Antibody Fv design against nitrogen regulatory protein P-II

The target is bacterial nitrogen regulatory protein P-II: MKKLEIVIQPEKLEDLKGILDDCQANGLMITNIMGYGNQKGHKKIYRGAEYSVNLLPKVKVETIVEPDTAEKIIKRVVDEIQTGTYGDGKIFVYEVQDAVRIRTGERGSNAL

The starting Fv, numbered sequentially along each chain: VH: QVQLVQSGAEVKKPGSSVKVSCKASGYTPEITQDSWVRQAPGQGLEYLGYIFDLFDLENYNEKFKGRVTITADKSTSTAYMELSSLRSEDTAVYYCARLDIDLEEFQIDDVWGQGTMVTVSS VL: DVVMTQSPLSLPVTLGQPASISCRSSQSLVTRNGNNLLNWFQQRPGQSPRRLIYKASNRDSGVPDRFSGSGSGTDFTLKISRVEAEDVGVYYCMQSLESLDTFGQGTKLEIK

The predicted pose of the binder on its target:
């Protein structure tokens, strides 16, 4: 099993949800986060002093899926997101050893 | 200015294997989709398959019945396509194509190698 | 498999005149997000293919604005408003909705 962790700008969340729905990814976890990085294009003036804004709002979407579904999601993200105007997107892929559905005791793919 | 440089032309006998290399020069992003496409003389383009090497994910054209294997070596920035049990109908120009995926800039660049002629004849 | 059918297969055009190439898919290429996953490629004589259009109507970087893509669902069109000598070559549509990606047969554009 694979865990996908997709970090995107908030404006792209609905597009990503559409991709995940098309790929039949169930069990999404969505978290609002602040991304820290060296984004030198973001400057603010306050009381005559210039400073950089290094914290940007992002959305983290997590799902655990079979490898075939992970492949479909990544391929679709690549194919649908090429509009060239958005920054700070990331995909992390993790191996998931096992899953357990607490109510039923189902394990692995049956727990998804 | 990424360039993909493929290995040279090959002449092979039926039943043998060929391994074509595709080396990237310049910046290689963390995420790439490495694809292979072939073109028989006077014919159109045919997709062989692709990999997302970073994620250990792959998809191949069923037509080739497991005769094709695509791999990548990040340390040398080189992708490979191996085609086994060669037949005369496998005579074609083989192209590597790479999507360089930069999700931080949401930039996806399409880059193609120059092609490698593989001739299968007795 | 998604079958892509191009017409015409051969297209002689007078220099400076418009050209139009049709591509039809055996199934709809529209996603839940409203994107049509149809690409157009150009292959000049003796060269590797080059992507011109992605998502049916978006020009790739460095592609002249005389190239435009249109269409939705199953029917797509590539148009060249004024054919130039450098436009000679073979044009392919390709779907990327279903794995594995499939090409049309190609349309050879020639100057009369």
């Amino acid at each position: 099993m694979k865990k996908l962790e997709i970090v995107i700008q908030p404006e792209k969340l609905e597009d990503l949800k559409g991709i995940l729905d098309d790929c039949q990814a169930n069990g999404l976890m969505i978290t609002n986060i602040m991304g820290y990085g060296n984004q030198k294009g973001h400057k603010k003036i306050y009381r005559g002093a210039e400073y950089s804004v290094n914290l940007l709002p992002k959305v983290k979407v997590e799902t655990i899926v079979e490898p075939d579904t992970a492949e479909k999601i990544i391929k679709r993200v690549v194919d649908e997101i090429q509009t060239g105007t958005y920054g700070d997107g990331k995909i992390f892929v993790y191996e998931v050893q096992d899953a357990v559905r607490i109510r039923t005791g189902e394990r692995g793919s049956n727990a998804l | 200015q990424v360039q993909l440089v493929q290995s040279g032309a090959e002449v092979k006998k039926p039943g043998s294997s060929v391994k074509v290399s595709c080396k990237a020069s310049g910046y290689t992003p963390e995420i790439t989709q490495d694809s292979w496409v072939r073109q028989a003389p006077g014919q159109g383009l045919e997709y062989l398959g692709y990999i997302f090497d970073l994620f250990d994910l792959e998809n191949y054209n069923e037509k080739f019945k497991g005769r094709v294997t695509i791999t990548a070596d990040k340390s040398t920035s080189t992708a490979y396509m191996e085609l086994s049990s060669l037949r005369s109908e496998d005579t074609a120009v083989y192209y590597c194509a790479r999507l360089d995926i930069d999700l931080e800039e949401f930039q996806i660049d399409d880059v193609w190698g120059q092609g490698t002629m593989v001739t299968v004849s007795s | 498999d998604v079958v892509m059918t191009q017409s015409p297969l051969s297209l002689p055009v007078t220099l400076g005149q418009p050209a139009s190439i049709s591509c039809r898919s055996s199934q709809s290429l529209v996603t839940r997000n409203g994107n049509n996953l149809l690409n157009w490629f150009q292959q000049r004589p003796g060269q590797s293919p080059r992507r011109l259009i992605y998502k049916a109507s978006n020009r790739d970087s460095g592609v002249p604005d005389r190239f435009s893509g249109s269409g939705s669902g199953t029917d797509f069109t590539l148009k060249i408003s004024r054919v130039e000598a450098e436009d000679v070559g073979v044009y392919y549509c390709m779907q990327s909705l279903e794995s594995l990606d499939t090409f049309g047969q190609g349309t050879k554009l020639e100057i009369k």

All structures and binding outcomes here are computed predictions, not measurements.

Step 1. Think of heavy-chain F55Y as a neutral substitution for predicted binding. Phe55, in CDR-H2, rests against target Ile74, Ile91 and Val93. Tyrosine keeps these hydrophobic contacts and adds a hydrogen bond to the Ile91 backbone, which may only repay the cost of taking its hydroxyl out of water. The starting design remains the template, the best design so far and the base for the next substitution.

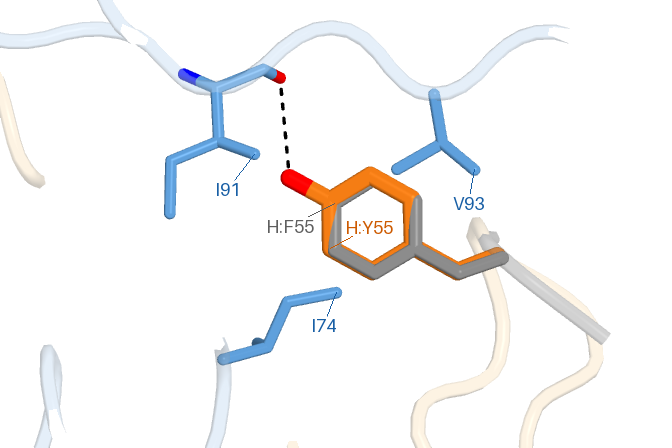
Heavy-chain F55Y, with the old side chain gray, the new one orange, and target Ile74, Ile91 and Val93 blue. Dashes in these pictures mark polar contacts in a single prediction; the text counts only contacts that most of the models share.

Step 2. The binder bearing heavy-chain F52E + heavy-chain E105D + light-chain N33S is predicted to stick to the target far worse than the template. In the template, heavy-chain Phe52 (CDR-H2) lies against target Ile74, Lys75 and Val78, while heavy-chain Glu105 (CDR-H3) only grazes target Tyr86 and Gly87. Light-chain Asn33 (CDR-L1) hydrogen-bonds to the backbone of target Asp15. The variant cannot be placed reliably, so its contacts are unknown. A carboxylate in place of a packed aromatic ring is a plausible cause, but no substitution is tested alone, and all are dropped.

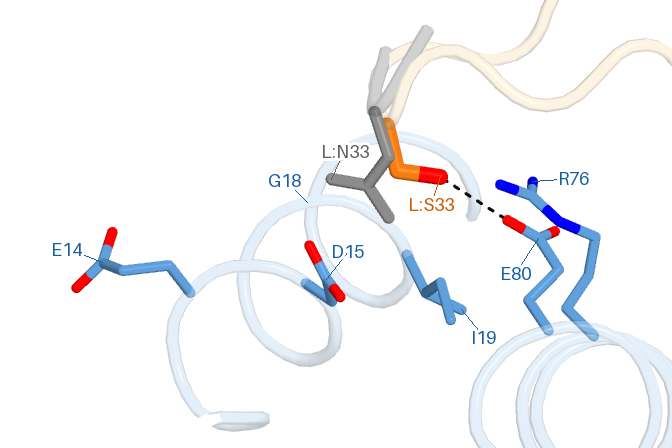
Light-chain N33S with target Asp15, Gly18 and nearby residues.

Step 3. The modeled complex suggests that light-chain T31R leaves binding about where the template has it. Thr31, in CDR-L1, touches target Arg76 and hydrogen-bonds to target Glu80. Arginine gives up Glu80 and brings its positive charge close to that of Arg76. The binder also shifts, making and breaking heavy-chain contacts, which may offset the local cost. The template is unchanged.

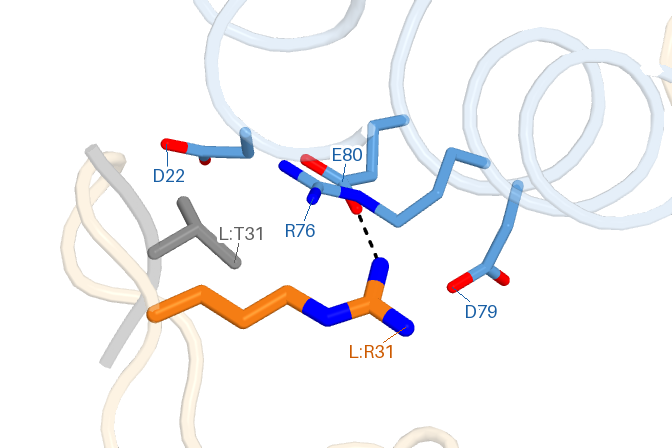
Light-chain T31R with target Asp22, Arg76, Asp79 and Glu80.

Step 4. Light-chain T31Q is predicted to be strongly unfavorable for binding. It removes the threonine that meets target Arg76 and Glu80, and no dependable complex emerges to show what glutamine does instead. Since the larger arginine is tolerated, neither bulk nor the lost hydrogen bond explains the result. Thr31 stays.

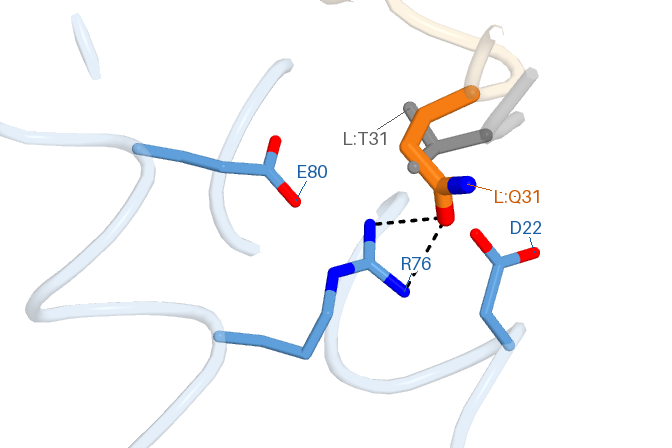
Light-chain T31Q with target Asp22, Arg76 and Glu80.

Step 5. If light-chain R32S is introduced, binding is expected to improve. Arg32, in CDR-L1, touches target Asp21 and forms a salt bridge with Asp22. Serine keeps the backbone hydrogen bond to Asp22 and replaces the salt bridge with hydrogen bonds to Asp22 and the target Gly18 backbone, as suits a short polar group close to a helix. The binder shifts as well: heavy-chain Gln33 bonds to target Lys75, heavy-chain Phe52 trades target Ile74 for Glu71, and heavy-chain Leu54 reaches target Val93. The same changes bring no gain in step 3, so the serine's own bonds are the likelier cause. This variant becomes the template.

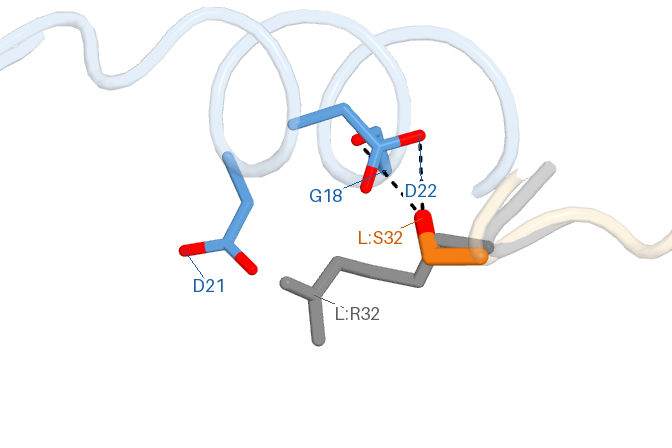
Light-chain R32S with target Gly18, Asp21 and Asp22.

Step 6. Provided heavy-chain F52T is present, the binder's predicted hold on the target loosens sharply. Phe52 now lies across target Glu71 and Lys75. Threonine offers a hydrogen bond to Glu71 but loses that packing, and heavy-chain Phe55 parts from target Val93. The ring probably covers the nonpolar stems of these charged side chains in a way a small residue cannot. Phe52 is kept.

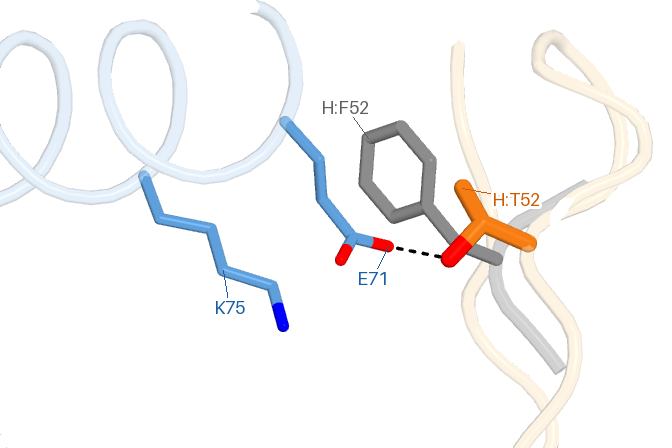
Heavy-chain F52T with target Glu71 and Lys75.

Step 7. Think of heavy-chain Q33S as a large downgrade to predicted binding. Gln33, in CDR-H1, hydrogen-bonds to target Lys75. Serine may be too short to span that gap, although the variant's placement is too uncertain to confirm it. The template keeps Gln33.

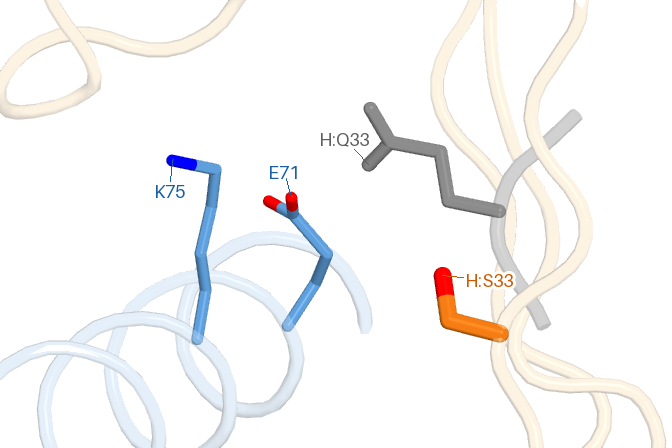
Heavy-chain Q33S with target Glu71 and Lys75.

Step 8. The binder bearing heavy-chain F52P is expected to stick far less well than the template, and it yields no trustworthy bound structure. Like threonine, proline removes the aromatic surface that meets target Glu71 and Lys75. Its constrained backbone may also distort CDR-H2. The substitution is dropped.

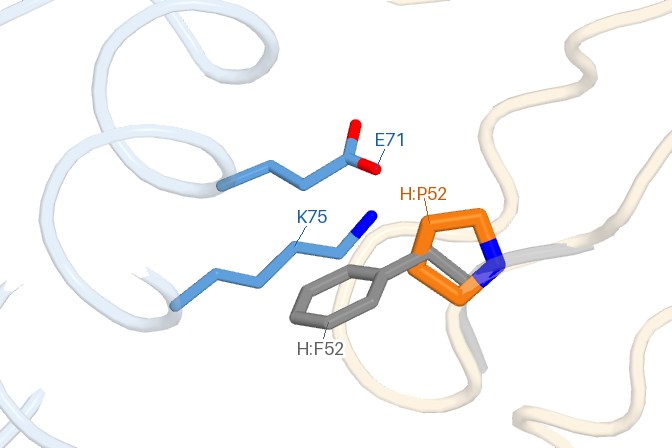
Heavy-chain F52P, with the variant laid onto the earlier design's pose, beside target Glu71 and Lys75.

Step 9. The modeled complex suggests that heavy-chain Q33W + heavy-chain E105N + light-chain N33Q greatly loosens binding relative to the template. Heavy-chain Trp33 lies against target Glu71 and Lys75, but hydrogen-bonds to Glu71 instead of Lys75. Heavy-chain Asn105 adds a bond to the target Tyr86 backbone. Light-chain Gln33 keeps the bond to target Asp15 and exchanges Gly18 for Ile19 and Glu80. Elsewhere, heavy-chain Phe52 loses target Lys75, and heavy-chain Leu103 loses its backbone pairing with target Ile91. The new contacts may displace more valuable ones, though no single substitution can be blamed. None is carried forward.

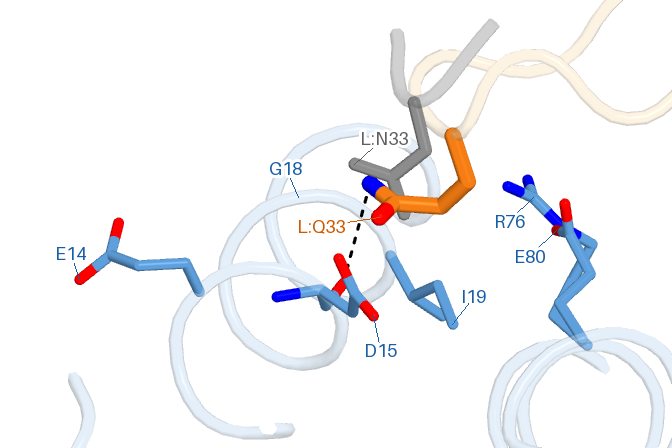
Light-chain N33Q with target Asp15, Gly18, Ile19, Glu80 and their neighbors.

Step 10. Heavy-chain E104D is computed to be unfavorable for binding. Glu104, in CDR-H3, both lies along target Lys90 and forms a salt bridge with it. Aspartate, a methylene shorter, keeps the salt bridge but not the packing, and heavy-chain Leu54 loses target Val93. Reach appears to matter here as well as charge, and Glu104 stays.

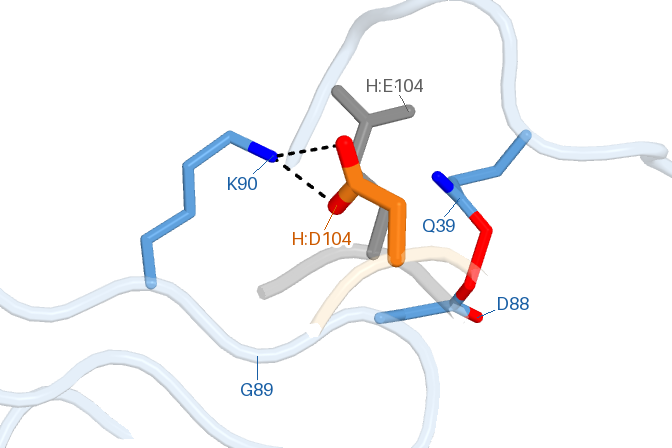
Heavy-chain E104D, with the old binder laid onto the new pose, beside target Gln39, Asp88, Gly89 and Lys90.

Step 11. If heavy-chain F55L + heavy-chain I108R + light-chain L37Y is introduced, binding is predicted to improve. Heavy-chain Leu55 holds on to target Lys2, Ala70, Glu71 and Ile74, but gives up the template's contacts with Pro67 and Val93. Heavy-chain Arg108, in CDR-H3, still touches target Val78 and turns a simple contact with Asp79 into a salt bridge. In CDR-L1, Leu37 only brushes target Arg76, Asp79 and Glu80, whereas tyrosine settles against them and hydrogen-bonds to Glu80. Light-chain Asn33 gains a bond to Glu80 too. Giving these acidic residues polar partners plausibly helps, but the credit belongs to the set, which enters the template whole.

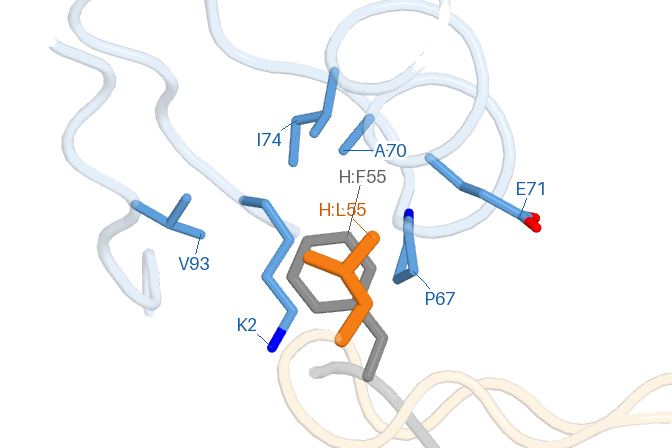
Heavy-chain F55L with target Lys2, Pro67, Ala70, Glu71, Ile74 and Val93.

Step 12. With heavy-chain Y50R + E104H + R108Y present, the binder's modeled hold loosens greatly. Tyr50, in CDR-H2, touches and hydrogen-bonds to target Glu71; arginine forms a salt bridge there but sits near the positive target Lys75. His104 abandons the salt bridge with target Lys90 for a contact with Gln82. Tyr108 loses the salt bridge with target Asp79 and finds no stable partner. Heavy-chain Leu103 also separates from target Ile91. Any of these changes could contribute, and the set is dropped.

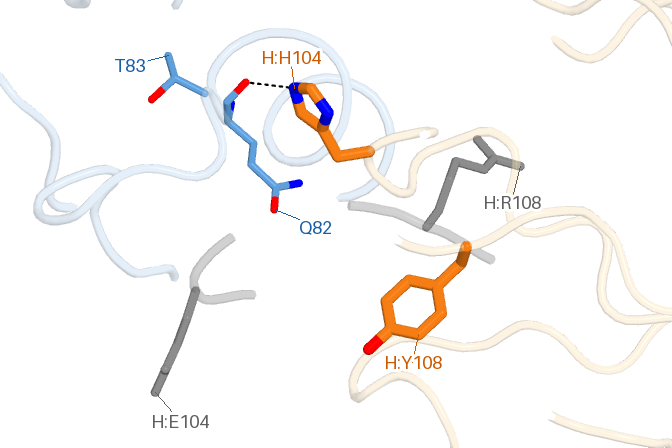
Heavy-chain E104H + R108Y, with the old binder laid onto the new pose, beside target Gln82 and Thr83.

Step 13. Think of light-chain N35F as an upgrade to predicted binding. Asn35, in CDR-L1, touches and hydrogen-bonds to target Glu80, and phenylalanine keeps only the packing. However, light-chain Thr31 recovers a bond to Glu80 that the template lacks, and light-chain Asn33 again rests against target Asp15. The ring may seat the loop better while its neighbors satisfy the carboxylate. Phe35 joins the template.

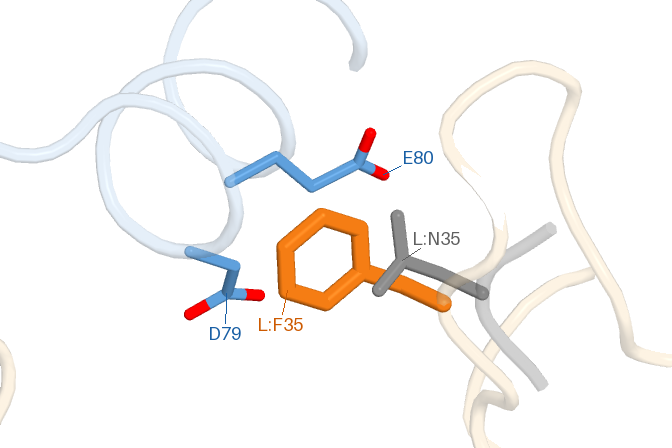
Light-chain N35F with target Asp79 and Glu80.

Step 14. The binder bearing heavy-chain L57F + heavy-chain R108K + light-chain F35K is predicted to stick far worse than the template. Heavy-chain Phe57, in CDR-H2, meets target Pro67, Asp68 and Glu71 just as leucine does. Heavy-chain Lys108 keeps the salt bridge with target Asp79 and also touches Val78, while light-chain Lys35 still touches target Glu80. Light-chain Thr31 loses its bond to Glu80, but such modest changes do not explain so large a drop. The template stands.

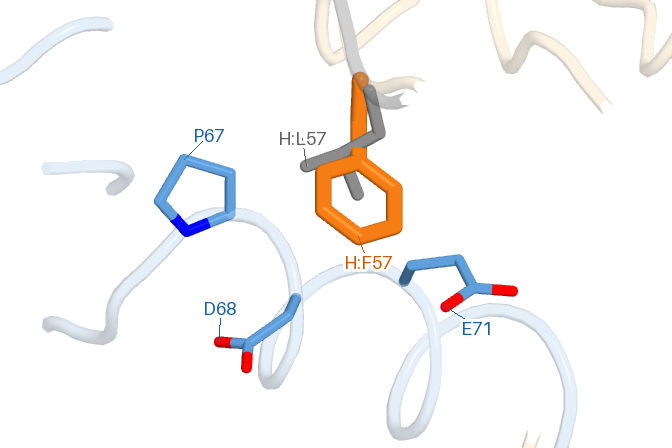
Heavy-chain L57F with target Pro67, Asp68 and Glu71.

Step 15. The modeled complex suggests that heavy-chain L55Y loosens binding sharply. In this template Leu55 sits against target Lys2, Ala70 and Glu71. Tyrosine instead takes the site it occupies in step 1, against target Ile74, Ile91 and Val93, with a bond to the Ile91 backbone. The binder shifts, and heavy-chain Asp102 gains a salt bridge with target Lys90, but heavy-chain Gln33, Leu54 and Leu57 lose target Lys75, Val93 and Asp68, respectively. Tyrosine seems compatible with the starting arrangement but disruptive to this one. Leu55 stays.

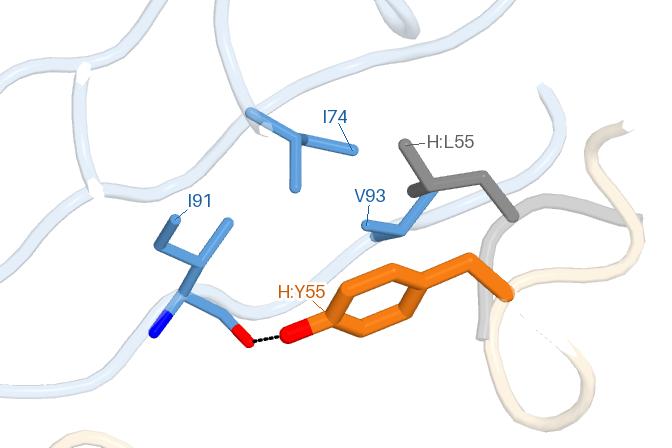
Heavy-chain L55Y, with the old binder laid onto the new pose, beside target Ile74, Ile91 and Val93.

Step 16. Heavy-chain L57I is predicted to be about neutral for binding. Isoleucine keeps target Pro67 and Glu71 and loses Asp68, while heavy-chain Glu104 gains a backbone bond with target Gly89. Either aliphatic shape appears to serve, and the template retains Leu57.

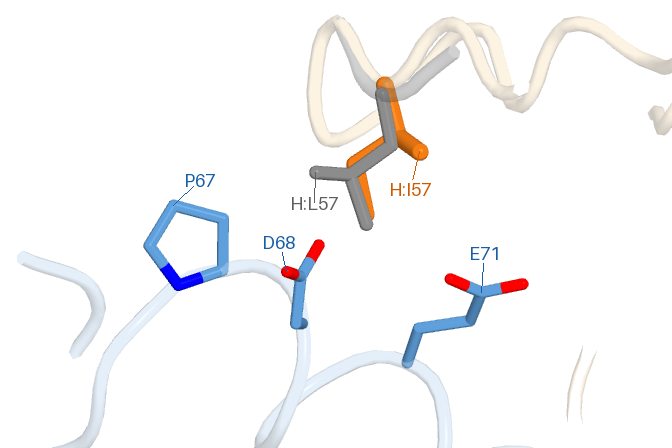
Heavy-chain L57I with target Pro67, Asp68 and Glu71.

Step 17. If light-chain S32R is introduced, binding is expected to stay about the same. The restored arginine trades serine's hydrogen bonds to target Gly18 and Asp22 for packing there and salt bridges with Asp21 and Asp22. Meanwhile, heavy-chain Arg108 comes near the like charge of target Lys75. Reversing step 5 has no clear cost, so serine's earlier advantage probably depends on the surrounding design. The template keeps Ser32.

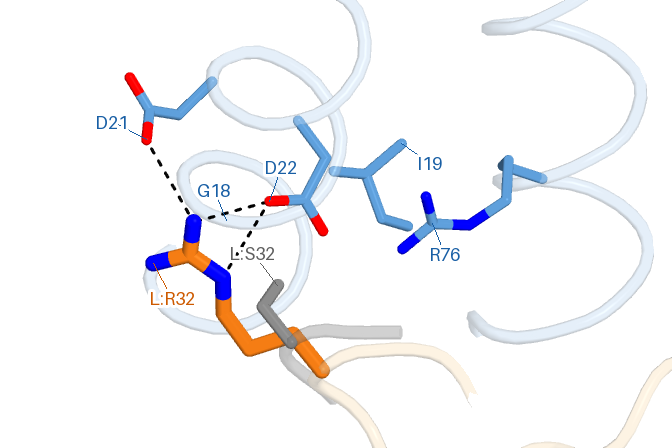
Light-chain S32R with target Gly18, Asp21, Asp22 and nearby residues.

The best design is the template from step 13, with heavy-chain F55L + I108R and light-chain R32S + N35F + L37Y. It is predicted to bind far better than the starting design, and its interface is modeled with confidence.

Its sequence: VH: QVQLVQSGAEVKKPGSSVKVSCKASGYTPEITQDSWVRQAPGQGLEYLGYIFDLLDLENYNEKFKGRVTITADKSTSTAYMELSSLRSEDTAVYYCARLDIDLEEFQRDDVWGQGTMVTVSS VL: DVVMTQSPLSLPVTLGQPASISCRSSQSLVTSNGFNYLNWFQQRPGQSPRRLIYKASNRDSGVPDRFSGSGSGTDFTLKISRVEAEDVGVYYCMQSLESLDTFGQGTKLEIK

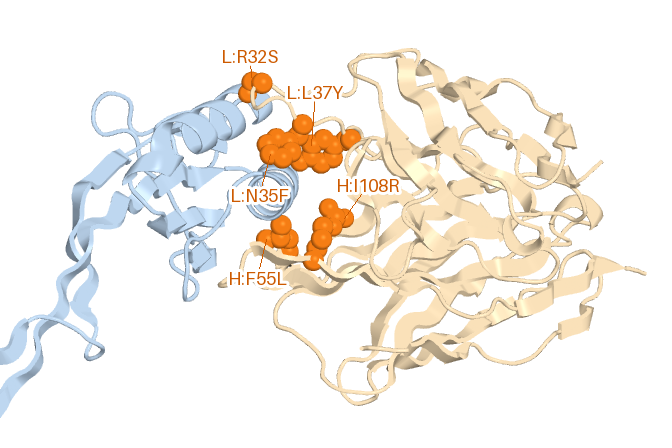
The final complex, with the target pale blue, the binder pale orange, and side chains that differ from the start as orange spheres.

The predictions favor a binder that follows the target helix from Pro67 to Glu80. Around target Glu71 and Lys75, they favor an aromatic ring at heavy-chain 52 and glutamine's polar reach at heavy-chain 33, with heavy-chain Tyr50 bonding alongside and aliphatic residues at heavy-chain 55 and 57. At target Asp79 and Glu80, the favored combination is heavy-chain Arg108, light-chain Tyr37 and light-chain Phe35, though only the last is tested alone. Light-chain Thr31 and Asn33 supply further hydrogen bonds there. Opposite target Asp22, light-chain 32 accepts serine or arginine in the final setting.

Beside the helix, the favored design pairs the heavy-chain Leu103 backbone with target Ile91 and reaches target Lys90 with a full-length glutamate at heavy-chain 104. Heavy-chain Phe106 nestles among target Ile8, Val77, Val78, Ile81 and Ile91, although no step probes it.

The predictions argue against threonine or proline at heavy-chain 52, serine at heavy-chain 33, aspartate at heavy-chain 104, glutamine at light-chain 31 and, in the final setting, tyrosine at heavy-chain 55. More broadly, they caution against taking a new hydrogen bond or salt bridge as a gain without checking which contacts it displaces.